Designing a minibinder for a Caulobacter MarR family regulator

The target is a MarR family transcriptional regulator from Caulobacter: MPVAPDRRLIFLLNAGHRRVQRWLEVKMAAKGGLTAAQSGVLFYLSEHDGALIGEAADALDLAPSAMTGLIDRMTKVELVERRADPKDGRAMRLHLTDKGRAAREEAKAGLQGIKAQLTEGFSDDEIDVVARWLASLQTKFPKGDAL

The starting binder is: SKEELFFDVYSEFVDGVEEVLAKEGEDVFTYTFKELKELAKTNPKVKAIYNNFLKLIEKYGLKDQYEKIN

This is the structural model for those sequences.
Amino acid sequence: MPVAPDRRLIFLLNAGHRRVQRWLEVKMAAKGGLTAAQSGVLFYLSEHDGALIGEAADALDLAPSAMTGLIDRMTKVELVERRADPKDGRAMRLHLTDKGRAAREEAKAGLQGIKAQLTEGFSDDEIDVVARWLASLQTKFPKGDAL
Amino acid sequence: SKEELFFDVYSEFVDGVEEVLAKEGEDVFTYTFKELKELAKTNPKVKAIYNNFLKLIEKYGLKDQYEKIN
């Protein structure tokens, strides 16, 4: 007989996230690949070239200091470059380099098996529901409402 | 297996560094392993955690697994 699903969703979300994150870190370390965060920056900028660093931080849900450090390290290895906004010299805009675009394609190719692994055992309709639910969380828990 | 044990040993290393970096406003999950090794050269708390990681690699005979990520 099938066991009724455990619906402690916050618990499951935290445990699942930690396991997948650790698994991917070990896997990517072994193959010398990019981190999930680095890949996220590359995917974001491929669709939003010239984005403000703050916009990228918000999209990736990273604290500003963590995003600044990540961008510094990605710039050092020539995956991204910063340019001052010509209309506001205090604003920094992010651009992919040619190396960054190549790395983005490599990251996309490397994720195919992981994508299959994440969805194994579930129908397309079930995965659509999961994706919609996960995507909704940022709007359901606005940062300002936590006070 | 040694792969499963390595997974646990690596996870302990990352958990320790996560605690240190969070206090500094950084996110360990934006660092590659290579970047964490470089950080260990200049951050004494990360160095201590990295040295403990290497001790556990030796203690449990995980050198082959470690070389896959090194």
């Amino acid at each position: 007989m099938p066991v009724a699903p455990d619906r402690r969703l916050i618990f499951l979300l935290n445990a699942g996230h930690r396991r997948v994150q650790r698994w991917l870190e070990v896997k990517m370390a072994a193959k010398g690949g990019l981190t999930a965060a680095q890949s996220g920056v590359l995917f974001y900028l491929s669709e939003h070239d010239g984005a403000l660093i703050g916009e990228a931080a918000d999209a990736l849900d990273l604290a500003p200091s963590a995003m600044t450090g990540l961008i510094d390290r990605m710039t050092k290895v020539e995956l991204v470059e910063r340019r001052a906004d010509p209309k506001d010299g205090r604003a920094m805009r992010l651009h992919l380099t040619d190396k960054g675009r190549a790395a983005r394609e490599e990251a996309k190719a490397g994720l195919q098996g992981i994508k299959a692994q994440l969805t194994e055992g579930f129908s397309d309709d079930e995965i659509d529901v999961v994706a919609r639910w996960l995507a909704s969380l940022q709007t359901k828990f606005p940062k300002g409402d936590a006070l | 297996s040694k792969e499963e044990l390595f997974f646990d040993v690596y996870s302990e290393f990352v958990d320790g560094v996560e605690e240190v970096l969070a206090k500094e406003g950084e996110d360990v999950f934006t660092y590659t392993f290579k970047e964490l090794k470089e950080l260990a050269k200049t951050n004494p708390k990360v160095k201590a955690i990295y040295n403990n990681f290497l001790k556990l690699i030796e203690k449990y005979g995980l050198k082959d697994q470690y070389e896959k990520i090194n």

All structures and binding outcomes here are computed predictions, and none has been measured.

How does predicted binding shift, if at all, with the binder replacements p.Asp15Ala/p.Tyr31His/p.Phe33Glu/p.Lys68Tyr? It shifts downward, so the starting design remains the template, the best design so far. No reliable pose emerges. Alanine cannot keep Asp15's salt bridges to target Arg18 and Arg22, which may contribute.

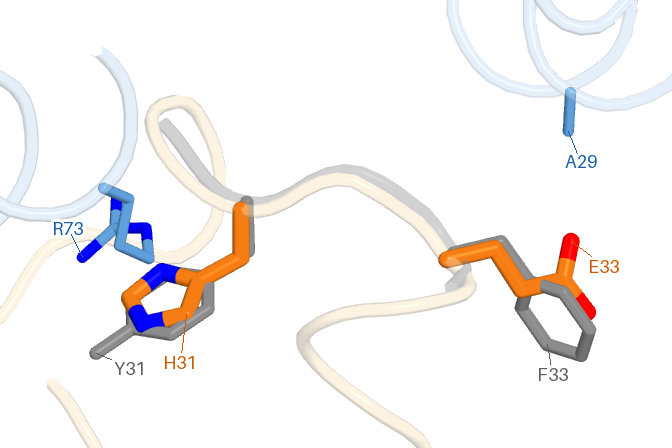
p.Tyr31His/p.Phe33Glu laid onto the earlier pose near target Ala29 and Arg73, with old side chains gray, new ones orange and target residues blue. In every panel, a dashed line is a polar contact in that particular model; the discussion ignores those that don't recur across predictions.

Does p.Phe29Asn/p.Tyr31Phe leave the template binding better or worse? Better, by prediction, and both loop replacements carry forward. Phe29 rested against target Gln21 and Glu25, whereas Asn29 hydrogen-bonds to Gln21, perhaps suiting this polar patch. Phe31 gives up tyrosine's hydrogen bond to target Arg73 but still lies against it.

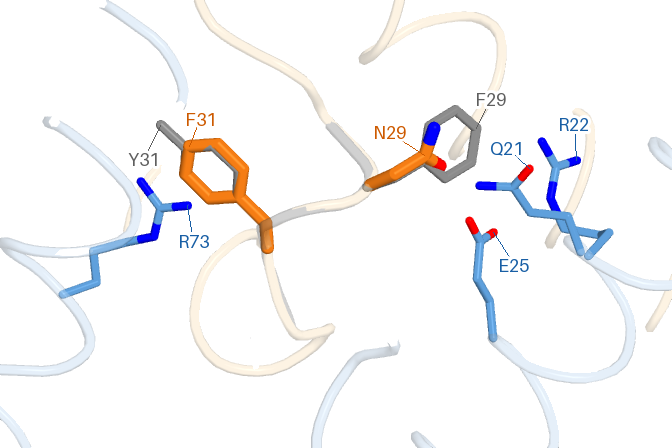
p.Phe29Asn/p.Tyr31Phe with target Gln21, Arg22, Glu25 and Arg73.

Does p.Asn29Asp/p.Phe31Tyr retain less affinity than the template? No, predicted affinity is about the same, and the template stays. Asp29 trades the hydrogen bond to target Gln21 for a salt bridge to Arg22, but sits near the like-charged Glu25, so the effects may cancel. Tyr31 restores the hydrogen bond to target Arg73.

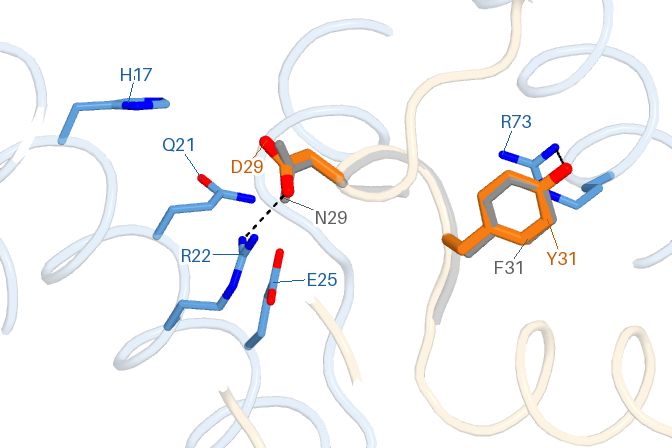
p.Asn29Asp/p.Phe31Tyr with target Gln21, Arg22, Glu25 and Arg73.

Would p.Leu5Ala/p.Val14Met/p.Phe31Tyr/p.Lys63Glu be worth keeping? Not especially; predicted binding barely changes, and the round is set aside. Met14 meets target Arg22 as valine did, while binder positions 5 and 63 make no lasting contact. Tyr31 again hydrogen-bonds to target Arg73, but binder Gly25 loses its backbone bond to target Ala66, and binder Glu26 its salt bridge to Arg73.

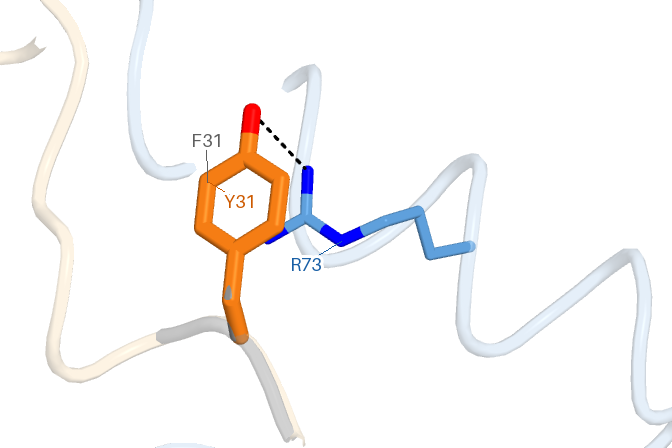
p.Phe31Tyr beside target Arg73.

What does p.Tyr10Phe/p.Ser11Gln/p.Glu35Tyr/p.Lys68Leu do to the interaction? It loosens the modelled interaction greatly and is dropped. In the template, Tyr10 and Ser11 both contact target Arg22, and Glu35 forms a salt bridge with target Arg73. Losing that charge pair is one plausible cause, but the variant has no dependable pose to inspect.

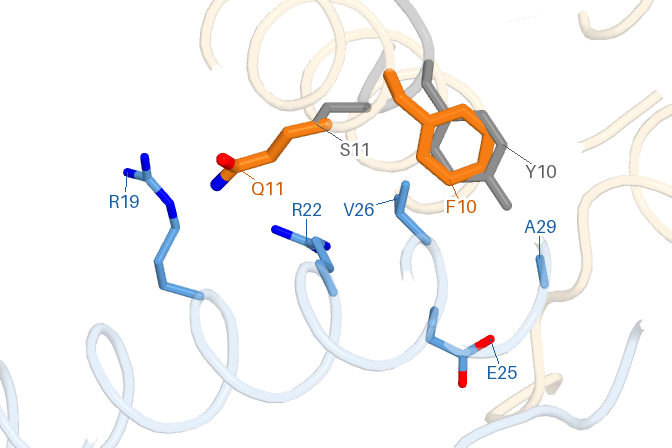
p.Tyr10Phe/p.Ser11Gln near target Arg22, Glu25 and Val26.

How does binding shift with p.Phe7Glu/p.Gly25Asp/p.Glu26Thr/p.Lys59Tyr? The prediction shifts downward, and the template stands. Phe7, in the first helix, lay against target Arg19, Arg22 and Trp23; Glu7 instead pairs with Arg19 and touches Val26. Thr26 loses the salt bridge to target Arg73, and binder Val14 and Asp15 let go of Arg22. The new charge pair apparently cannot repay such losses.

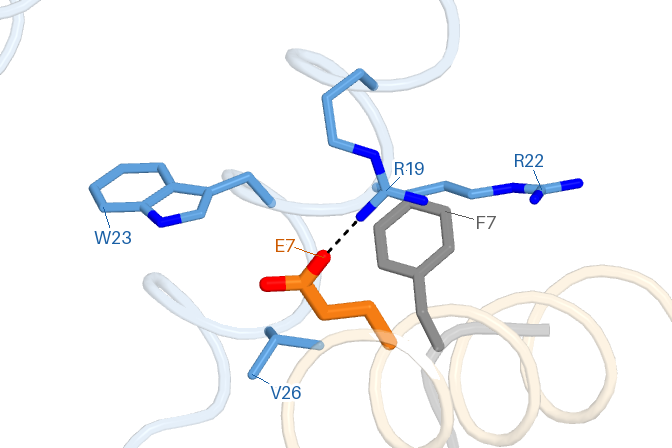
p.Phe7Glu with target Arg19, Arg22, Trp23 and Val26.

Does p.Phe7Leu/p.Val14Met leave binding better or worse? Far better in the model, and this becomes the template. Leu7 releases target Arg19 but keeps Arg22 and Trp23, and Met14 stays against Arg22. Binder Phe6 now reaches target Val26, and binder Tyr10 hydrogen-bonds to target Glu25, although the loop's bonds from Gly25 to target Ala66 and Glu26 to target Arg73 disappear. Met14 also appeared in a neutral round, so the smaller leucine may be what lets the helix settle, though neither is tested alone.

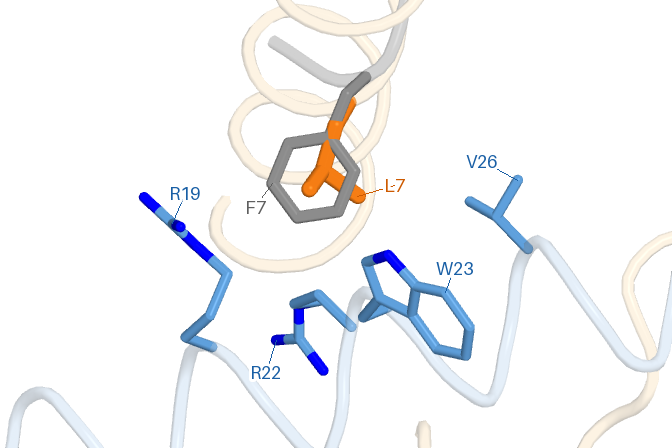
p.Phe7Leu with target Arg19, Arg22, Trp23 and Val26.

Does p.Met14Gln/p.Glu26Thr retain less affinity than the template? Yes, far less is predicted, so it is discarded. Gln14 still touches target Arg22, and Thr26 rests on target Ala66 where glutamate only grazed the surface. However, binder Tyr10 loses its contact with Arg22 and its hydrogen bond to target Glu25. A nonpolar neighbor at position 14 may help seat that ring.

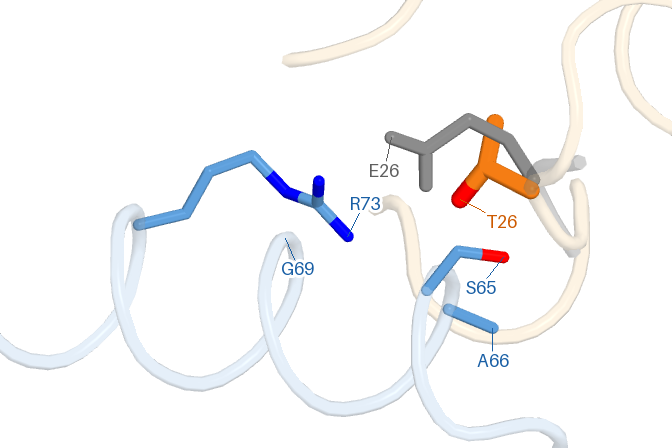
p.Glu26Thr near target Ser65, Ala66, Gly69 and Arg73.

Would p.Leu7Ile/p.Asp27Asn be worth adopting? No, predicted binding declines steeply. Ile7 keeps target Trp23 but exchanges Arg22 for Val26, while binder position 27 only brushes the target in either form. Binder Glu3 and Glu4 even gain contacts. Isoleucine's branching near the backbone may seat the helix differently, but the contacts do not explain so large a fall.

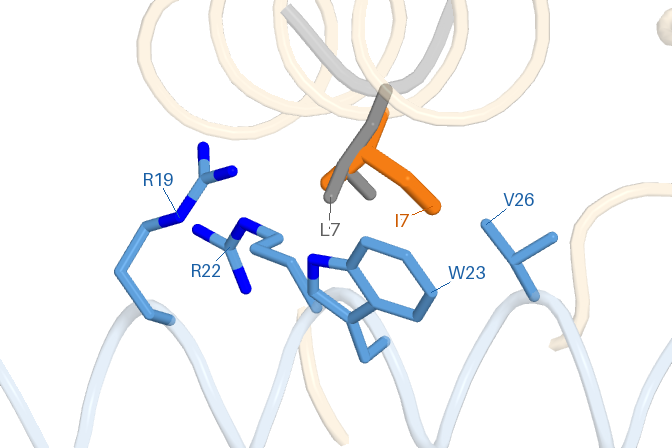
p.Leu7Ile with target Arg22, Trp23 and Val26.

What does p.Leu7Phe/p.Ser11Asp do to the interaction? It loosens it sharply in the prediction, and the template is unchanged. Phe7 regains target Arg19, and Asp11 adds a salt bridge to target Arg22. Yet binder Phe6 leaves target Val26, and Tyr10 loses its Arg22 contact and its hydrogen bond to target Glu25. Gains that arrived with leucine thus reverse, suggesting that phenylalanine fits less well, though Asp11 may share responsibility.

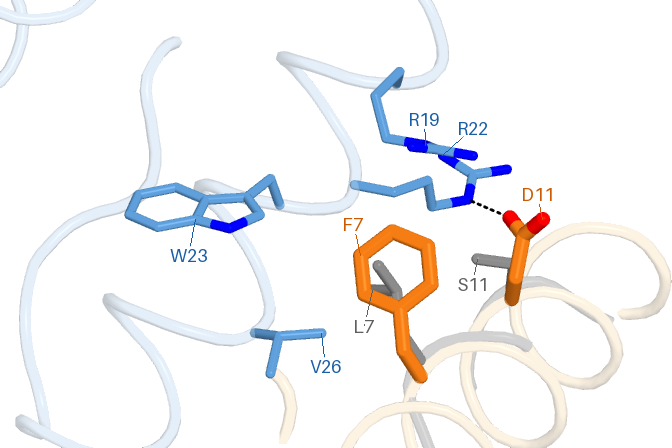
p.Leu7Phe/p.Ser11Asp with target Arg19, Arg22, Trp23 and Val26.

How does binding shift with p.Glu35Tyr/p.Ile69Met? It is predicted to fall a long way, with no trustworthy pose, and neither is kept. Tyrosine lacks the charge that pairs Glu35, in the second helix, with target Arg73. Methionine may also fit differently from Ile69, which covers the small target residues Ala29 and Ala30.

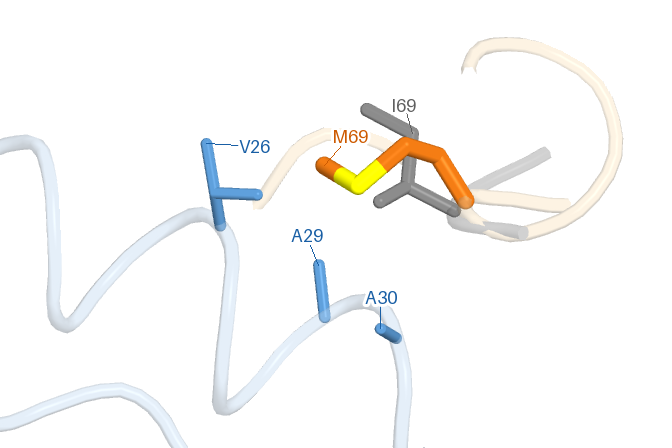
p.Ile69Met laid onto the earlier pose near target Val26, Ala29 and Ala30.

Does p.Thr30Trp/p.Thr32Tyr leave binding better or worse? Far worse, by computation, so both threonines stay. Thr30 nestles against target Ala37, Leu62 and Leu70 while hydrogen-bonding to Arg73, and Thr32 touches target Thr35. The variant cannot be placed with confidence, perhaps because this loop has no room for large rings.

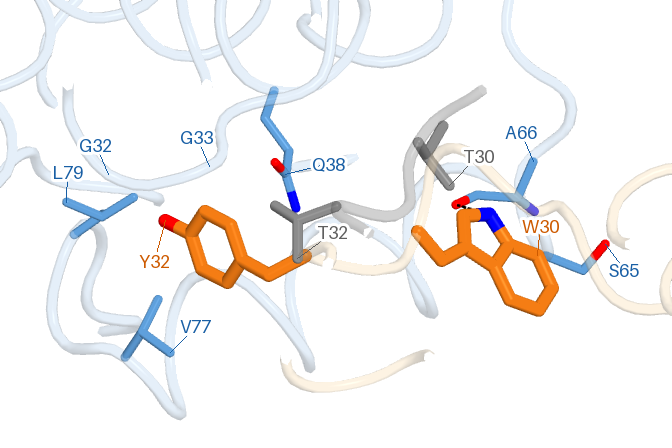
p.Thr30Trp/p.Thr32Tyr near target Gln38, Ser65 and Ala66.

Does p.Asp15Glu/p.Thr30Ile retain less affinity than the template? Yes, much less is expected, and it is rejected with its pose uncertain. Glutamate keeps the charge Asp15 offers target Arg22 but lengthens its reach. Isoleucine is branched like threonine but has no hydroxyl for target Arg73. Either modest change could be responsible.

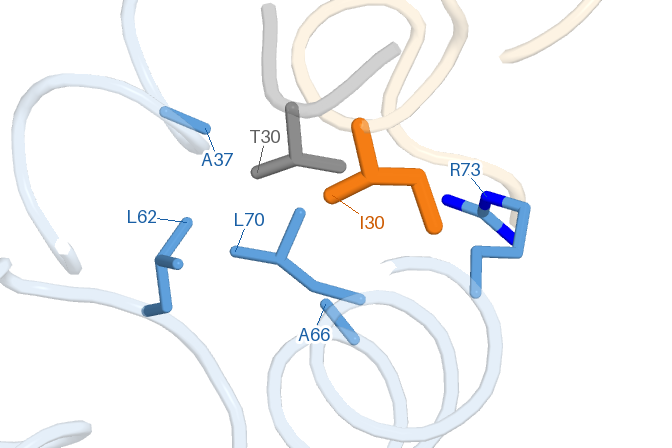
p.Thr30Ile with target Ala37, Leu62, Leu70 and Arg73.

Would p.Asp27Glu/p.Glu35Lys be worth keeping? No, predicted binding drops heavily, and no convincing pose remains. Asp27 only skimmed target Leu62 and Ala66, whereas Lys35 puts a positive charge where glutamate paired with target Arg73. Every round that removes Glu35 fares much worse, which suggests that its salt bridge matters.

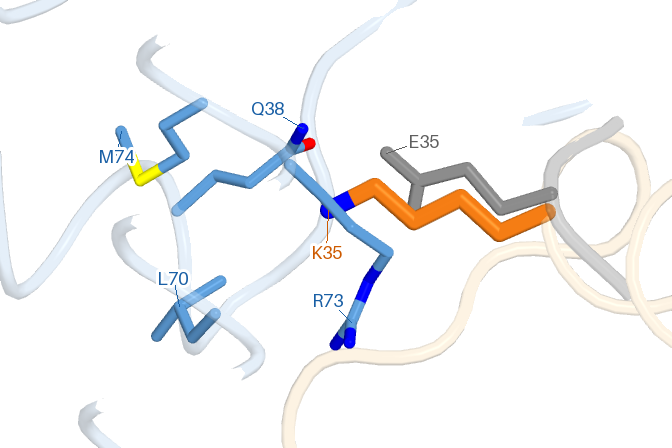
p.Glu35Lys laid onto the earlier pose near target Gln38, Leu70 and Arg73.

What does p.Leu5Ala/p.Gly16Phe/p.Val28Ala/p.Asn51Asp do to the interaction? It tightens the predicted interaction, and all four enter the template. None of these positions contacts the target consistently before or after, so contacts do not explain the gain. An effect on the binder's own fold is possible.

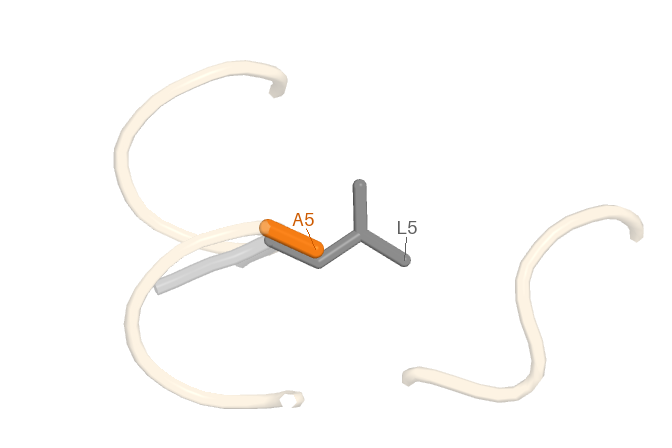
p.Leu5Ala, with no target residue close enough to draw.

How does binding shift with p.Tyr10Leu/p.Met14Trp/p.Thr32Ser/p.Ile69Trp? The prediction shifts far downward, and the template holds. Leu10 keeps only target Val26, losing Arg22 and Glu25, and Ser32 scarcely reaches target Thr35. Trp14 adds contact with Glu25, and Trp69 hydrogen-bonds to the backbone of Val26, but binder Leu7 slips off Arg22 and Trp23. The new bulk may displace the first helix.

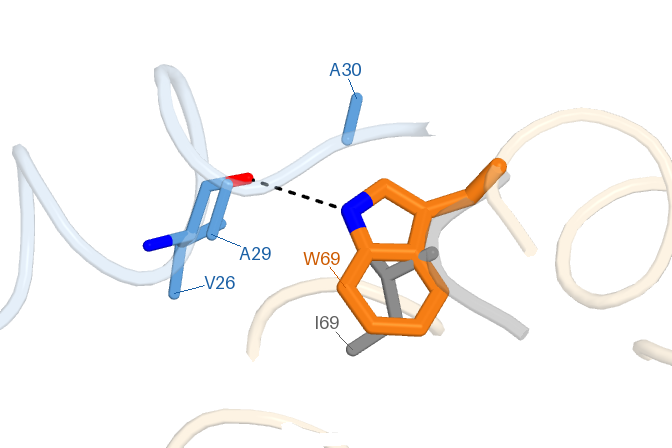
p.Ile69Trp with target Val26, Ala29 and Ala30.

The best design overall, predicted to bind far better than the start, is: SKEEAFLDVYSEFMDFVEEVLAKEGEDANTFTFKELKELAKTNPKVKAIYDNFLKLIEKYGLKDQYEKIN

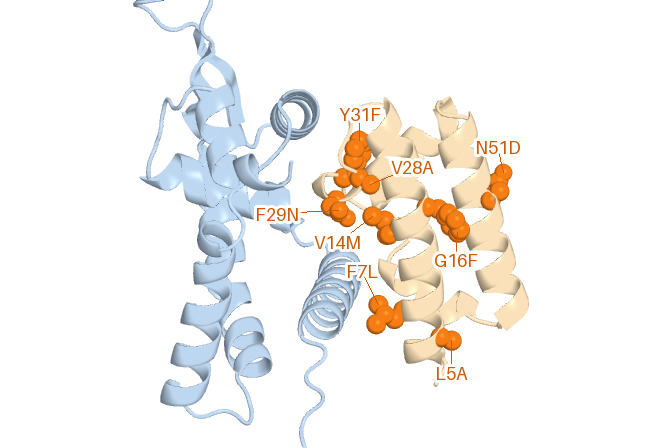
The final complex, with the target pale blue, the binder pale orange and side chains that differ from the start as orange spheres.

Along the binder's first helix, the predictions favor leucine at 7 against target Arg22 and Trp23, Phe6 on target Val26, and tyrosine at 10 bonding to target Glu25. Small Ser11 and nonpolar Met14 flank target Arg22, while acidic Asp15 and Glu18 pair with it and with Arg18.

In the binder's loop, they favor a polar residue at 29 near target Gln21, threonines at 30 and 32, and an aromatic ring at 31, with or without a hydroxyl. Binder Thr30, Phe31 and the acidic Glu35 converge on target Arg73, while binder Ile69 covers target Ala29 and Ala30.

They disfavor variants that remove the charge at 35, enlarge the loop threonines or disturb the seating of Leu7 and Tyr10, even when a new salt bridge appears. Because the replacements always came in groups, each preference for a single position remains an inference.